The target was the flagellar assembly factor FliW from Solirubrobacteraceae: MSVTLNSPRFGVVEIEDDGVIEFPLGLIGIEGTRYALIGQDDSAFAWLHSLDDPSFALPVMNPWTVFVDYEVEISDSEAARVGLTEADTTSVYVTVRATERQEDCSVNLRAPILVTEDRRGYQVINEFDSAPLRAPLFPQNTSQQAETAQSAA

The starting design was a 77-residue minibinder: PDFEEVYRILDRRAGGSDEELEDLVLTFPENVLNMLDSMEPETREYYLEGIKIVEEIYEKDRKRRRRERGEPPSPRR

The site combined a hydrophobic stretch of the target, including I28, I30, F56, L58 and I125, with charged residues such as E78, R81, R110 and R134. The binder lay against it mainly through its second helix. None of these binders was made or assayed, so all structures and binding effects are predictions. Each trial was compared with the template, the best design up to that point.

## Trial 1: L24->Y + M35->H

Both residues lay in the binder's second helix, L24 against target I28 and I125, and M35 against target F56 and L58. The predicted outcome was a large loss of affinity. No reliable bound structure emerged. Both mutations put polar rings into hydrophobic contacts, and either may have been responsible.

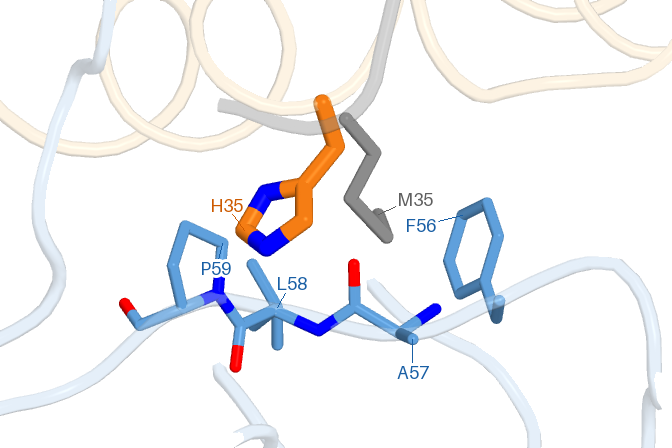
M35->H is overlaid on the template's pose near target F56, L58 and P59, with the old side chain gray, the new one orange and target residues blue. The close-ups each come from a single predicted structure, whose polar contacts are dashed; a bond that most other predictions lack is treated as absent in the text.

## Trial 2: P1->L + L10->I

The binder's terminal P1 rested on target E31, while L10, in the first helix, grazed target I28 and G29. Introducing the pair sharply lowered the predicted affinity. The binder could not be placed with confidence. Isoleucine suits helices less well than leucine, but such modest contacts did not explain so large a loss.

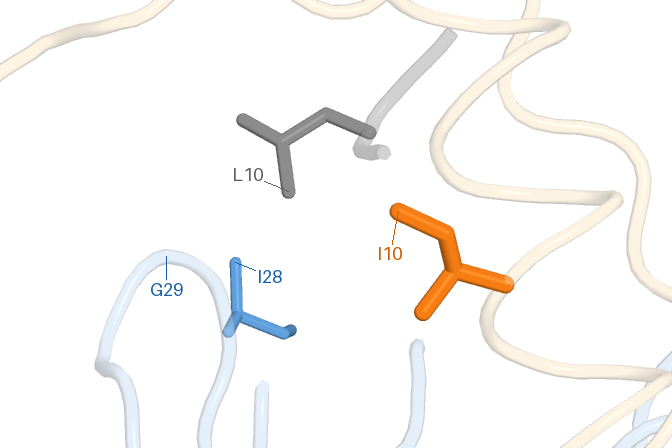
L10->I is overlaid on the template's pose beside target I28 and G29.

## Trial 3: E20->L + E40->D

Binder E20, in the second helix, formed a salt bridge with target R81 but also lay near the like charge of target E78. E40, in the following loop, had no lasting contact. Together the mutations produced a gain in predicted binding, and this variant became the template.

L20 packed against target I125, and D40 brushed target S55. Trading a salt bridge burdened by repulsion for a hydrophobic contact may have helped, although the two mutations were not assessed separately.

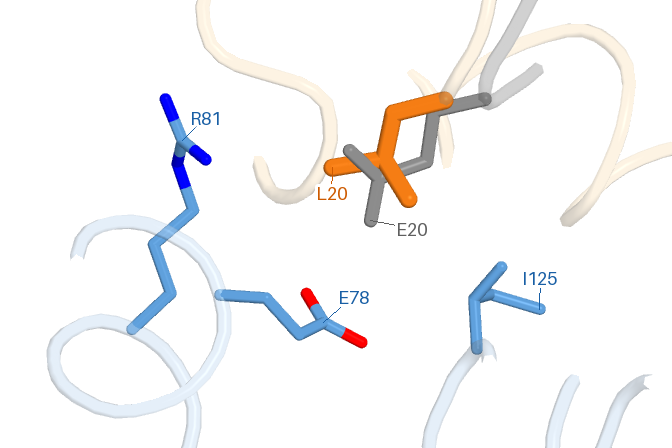
E20->L is shown with target E78, R81 and I125.

## Trial 4: F28->Y

Binder F28, in the second helix, lay against target G29. With tyrosine there, the binder was expected to bind much less tightly. No dependable pose was found. Glycine lets a ring approach the backbone closely, and this fit may have left no room or polar partner for an added hydroxyl.

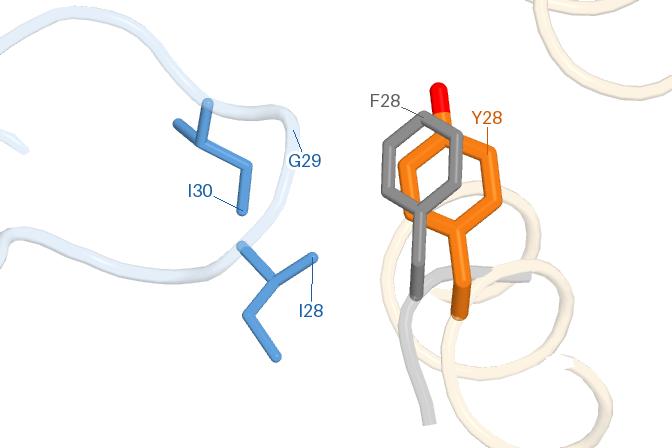
F28->Y is shown with target I28, G29 and I30.

## Trial 5: M35->I + Y47->E

In the template, binder M35 contacted target I30, F56 and L58, and Y47, in the third helix, also leaned on F56. The mutant complex was predicted to form far less readily. Its geometry was uncertain. A shorter, branched side chain and a new charge could each have spoiled the packing around target F56.

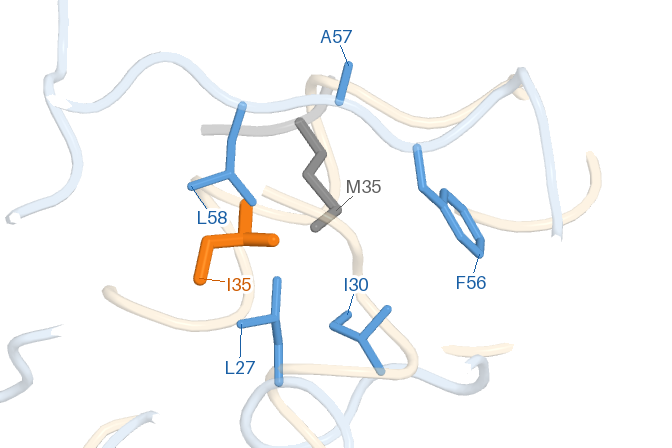
M35->I is overlaid on the template's pose among target I30, F56 and L58.

## Trial 6: A14->V

Binder A14, in the first helix, made only glancing contact with target R81. The prediction for valine was much worse. V14 still only grazed R81. Elsewhere, binder D23 gained packing on target R110 and binder Y47 on target I30, while binder S38 lost its hydrogen bond to target R9. The local contacts offered no explanation, though valine's branching may have strained the helix.

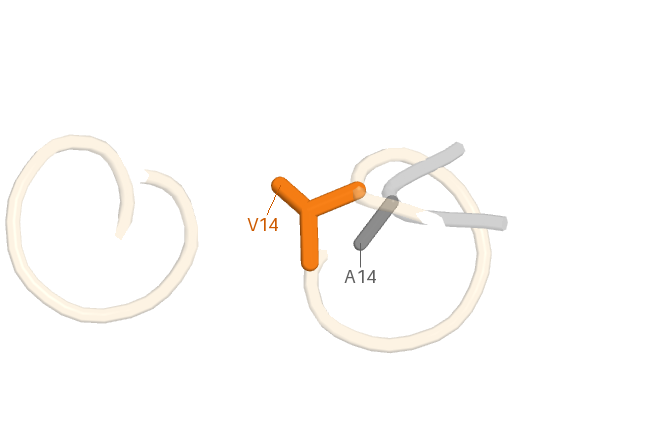
A14->V is shown with no target residue close enough to draw.

## Trial 7: N31->H + D40->Q

Binder N31, midway along the second helix, packed on target I30 and hydrogen-bonded to target Q123 and the backbone of target I28. D40 lightly touched target S55. The predicted outcome was a steep fall in affinity.

H31 kept both hydrogen bonds and packed against target L27, I28, I30 and L58, while Q40 had no stable contact. However, binder D23, T27 and E30 lost packing on target I125, A111 and R134, respectively. The larger ring may have gained its contacts by unseating the rest of the helix, though the mutation at 40 could also have contributed.

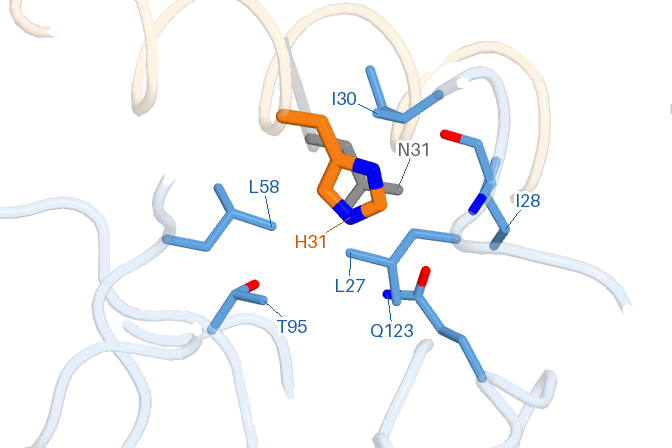
N31->H is shown with target L27, I28, I30, L58 and Q123.

## Trial 8: E30->K

Binder E30, in the second helix, formed salt bridges with target R97 and R134 and packed against target L133 and R134. Introducing lysine greatly reduced the predicted affinity. No convincing complex was obtained. The charge reversal probably turned attraction to two arginines into repulsion.

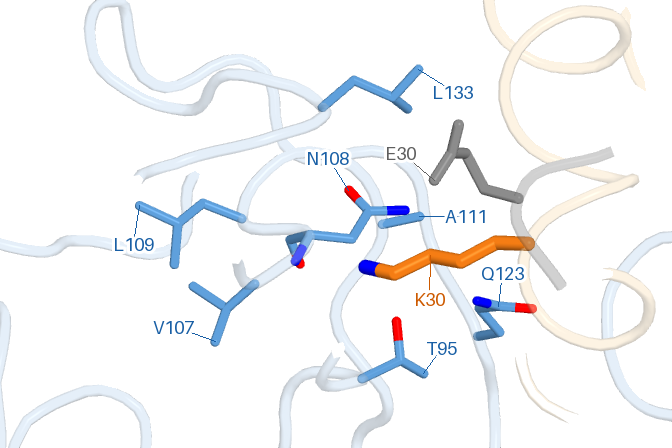
E30->K is overlaid on the template's pose near target T95, N108, A111 and L133.

## Trial 9: L20->R

Binder L20 rested against target I125. In the template, arginine at this position produced a large loss in predicted binding. R20 found no steady partner, and the binder shifted on the target. Target E78 might have offered a salt bridge, but R81 was also nearby. A neighborhood with both charges may suit a neutral side chain better than either an acid or a base.

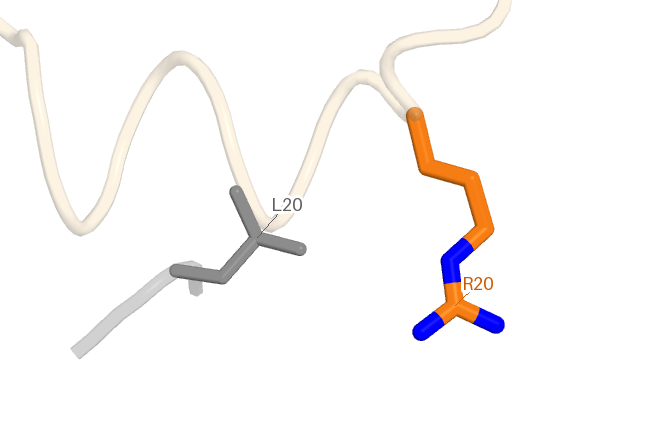
L20->R is shown with the old binder overlaid on the new pose and no target residue near enough to draw.

## Trial 10: F28->L + N34->K

Binder F28 covered target G29, while N34, further along the same helix, packed on target L58 and hydrogen-bonded to target T95 and R97. With both mutations, the binder was expected to bind far more weakly. Its placement was unreliable. Leucine lacked the flat ring, and lysine brought positive charge toward target R97, but their effects could not be separated.

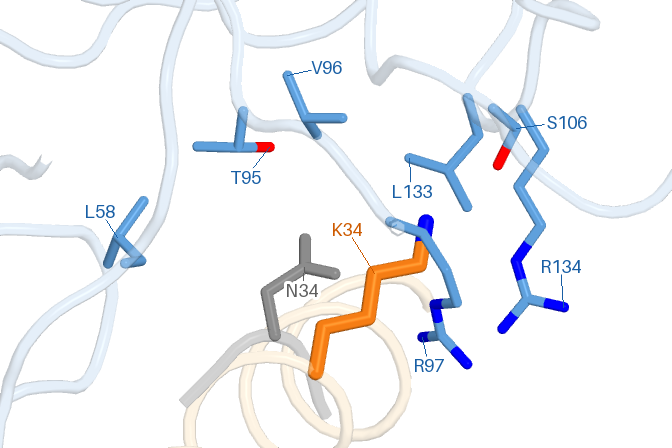
N34->K is overlaid on the template's pose near target L58, T95, V96 and R97.

## Trial 11: N31->Q + N34->D

These binder asparagines supplied hydrogen bonds, N31 to target I28 and Q123, and N34 to target T95 and R97. After both substitutions, the complex was predicted to form much less readily. There was no trustworthy pose to inspect. Glutamine moves the amide outward by one carbon, and aspartate replaces a hydrogen-bond donor with a charge, so either could have upset a precise polar fit.

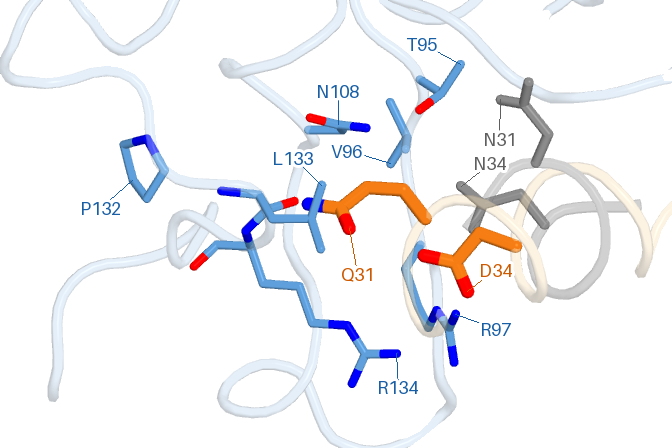
N31->Q + N34->D is overlaid on the template's pose near target T95, R97, N108 and R134.

## Trial 12: P1->K + F28->W

Binder P1 touched target E31, and binder F28 touched target G29. The computed verdict on the pair was far worse.

K1 made no lasting contact, despite its charge. W28 packed on target I28 and G29 and hydrogen-bonded to the G29 backbone, but binder S38 lost its bonds to target R9 and the A57 backbone. The bulkier ring may have disturbed the helix's seating, although the loss of P1 could also have mattered.

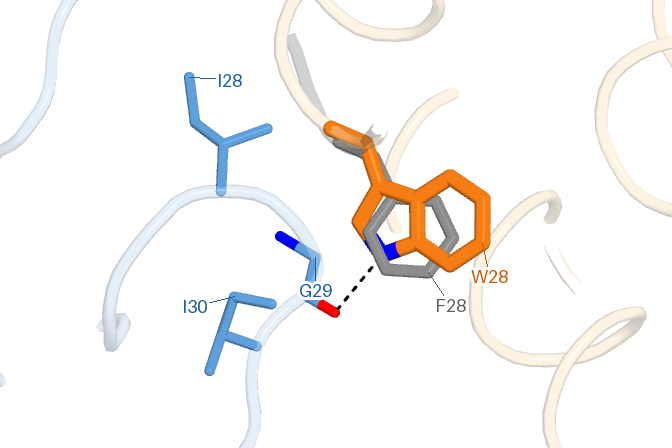
F28->W is shown with target I28, G29 and I30.

## Trial 13: L24->F

Binder L24 packed against target I28 and I125. The predicted outcome for phenylalanine was a clear loss of affinity, though a smaller one than in the preceding trial. F24 kept both partners, and binder D23 gained packing on target R110. The contacts alone did not explain the decline. Together with the tyrosine variant in trial 1, it suggested that leucine fitted here better than a ring.

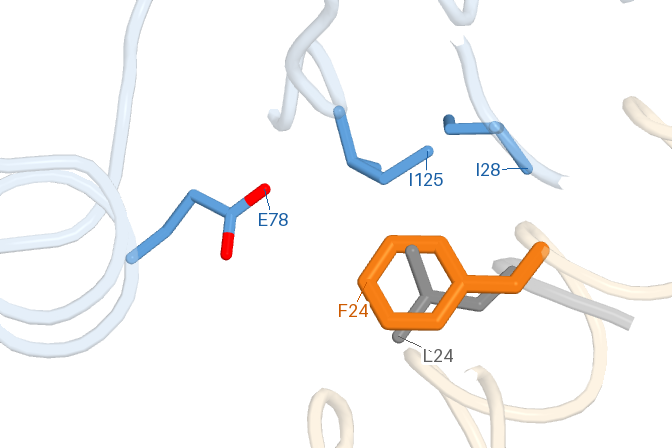
L24->F is shown with target I28, E78 and I125.

## Trial 14: N31->V

The amide of binder N31 linked target Q123 and the backbone of target I28. Introducing valine lowered the predicted affinity greatly. V31 packed on target L27 and I30, and binder F28 gained contact with target I28, but both hydrogen bonds disappeared. Given the histidine and glutamine variants, this position seemed to need both asparagine's polarity and its compact size.

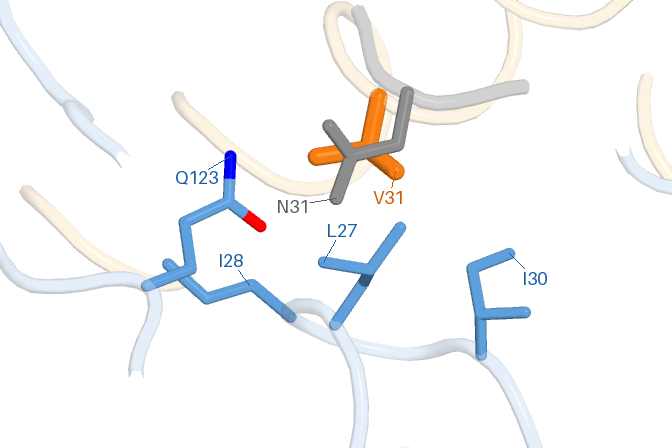
N31->V is shown with target L27, I28, I30 and Q123.

## Trial 15: Y46->D

Binder Y46, in the third helix, had no persistent contact with the target. Aspartate there improved the predicted binding, and the variant became the template, retaining L20 and D40.

D46 made no steady contact either. However, binder D40 now hydrogen-bonded to target S55, including through its backbone, and binder T43 packed against S55. The benefit was probably indirect, with the loop and the start of the third helix settling closer to the target.

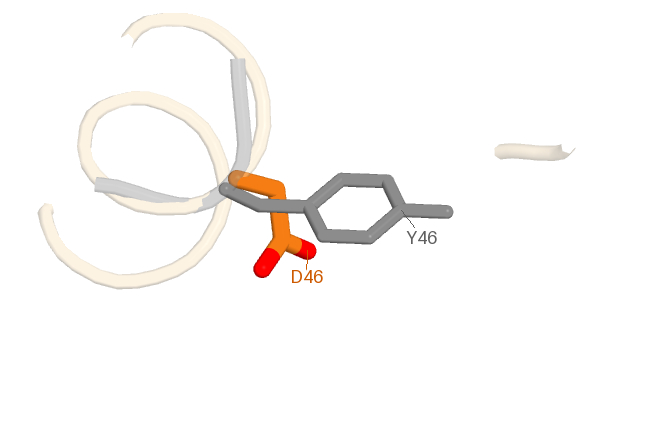
Y46->D is shown with no target residue within drawing distance.

## Trial 16: M35->Y

Binder M35 nestled among target I30, F56 and L58. With tyrosine, the binder was expected to bind much less tightly.

Y35 kept L58 but exchanged I30 and F56 for target W47 and P59. Binder N34 and S38 gained hydrogen bonds to the target backbone at V96 and S55, respectively. However, N34 lost target L58 and T95, and S38 lost target R9. Flexible methionine probably fitted a space that rings or a branched side chain could not fill in the same way.

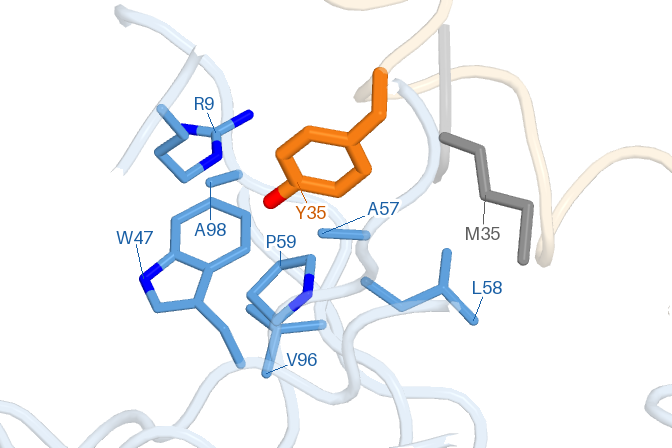
M35->Y is shown with target R9, W47, L58 and P59.

## Trial 17: R13->D + Y47->N

Binder R13, in the first helix, formed a salt bridge with target E78 and hydrogen bonds with target R81 and the Q123 backbone. Binder Y47 packed on target I30 and F56. The mutant complex was predicted to form far less readily.

D13 merely grazed target R81, and N47 had no stable contact. Binder V6 and L10 gained packing on target G29 and I28, but binder N34, S38 and M39 lost contacts with target L58, R9 and S55, respectively. Removing a polar anchor and an aromatic contact together probably loosened both ends of the interface.

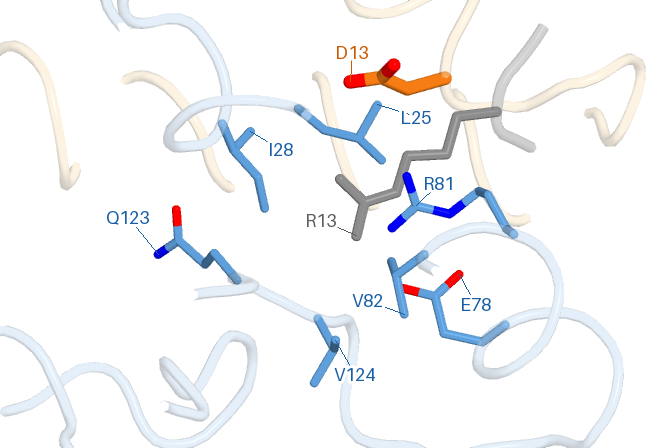
R13->D is shown with target E78, R81 and Q123.

## The resulting design

The best design came from trial 15 and carried E20->L + E40->D + Y46->D. Its predicted binding was far better than the starting design's, and its interface was modelled with confidence.

Its sequence was: PDFEEVYRILDRRAGGSDELLEDLVLTFPENVLNMLDSMDPETREDYLEGIKIVEEIYEKDRKRRRRERGEPPSPRR

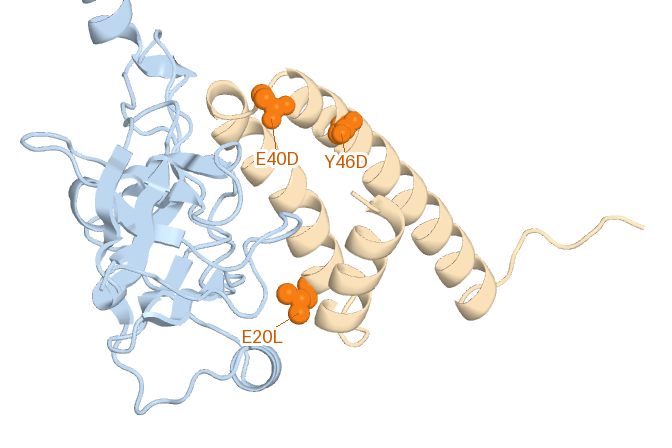
The final complex is shown with the target pale blue, the binder pale orange and the side chains that differ from the start as orange spheres.

## What the target wants

The predictions favored a closely fitted second helix in the binder. Its hydrophobic contacts came from leucines at 20 and 24 against target I125, phenylalanine at 28 over target G29, and methionine at 35 among target I30, F56 and L58. Its polar contacts called for compact asparagine at 31, bonding to target Q123 and the I28 backbone, and glutamate at 30, facing target R134.

The favored design also kept binder R13 beside target E78, N34 beside target T95, and Y47 on target I30 and F56, although these were only mutated in pairs. Binder S38 bonded to target R9, a link lost in several poorer variants. Aspartates at binder 40 and 46 accompanied closer contact with target S55.

The predictions argued against larger side chains at binder 24, 28, 31 and 35, positive charge at 20 or 30, and valine at 14. Extra contacts at one position were seldom favorable when the rest of the helix gave up its own.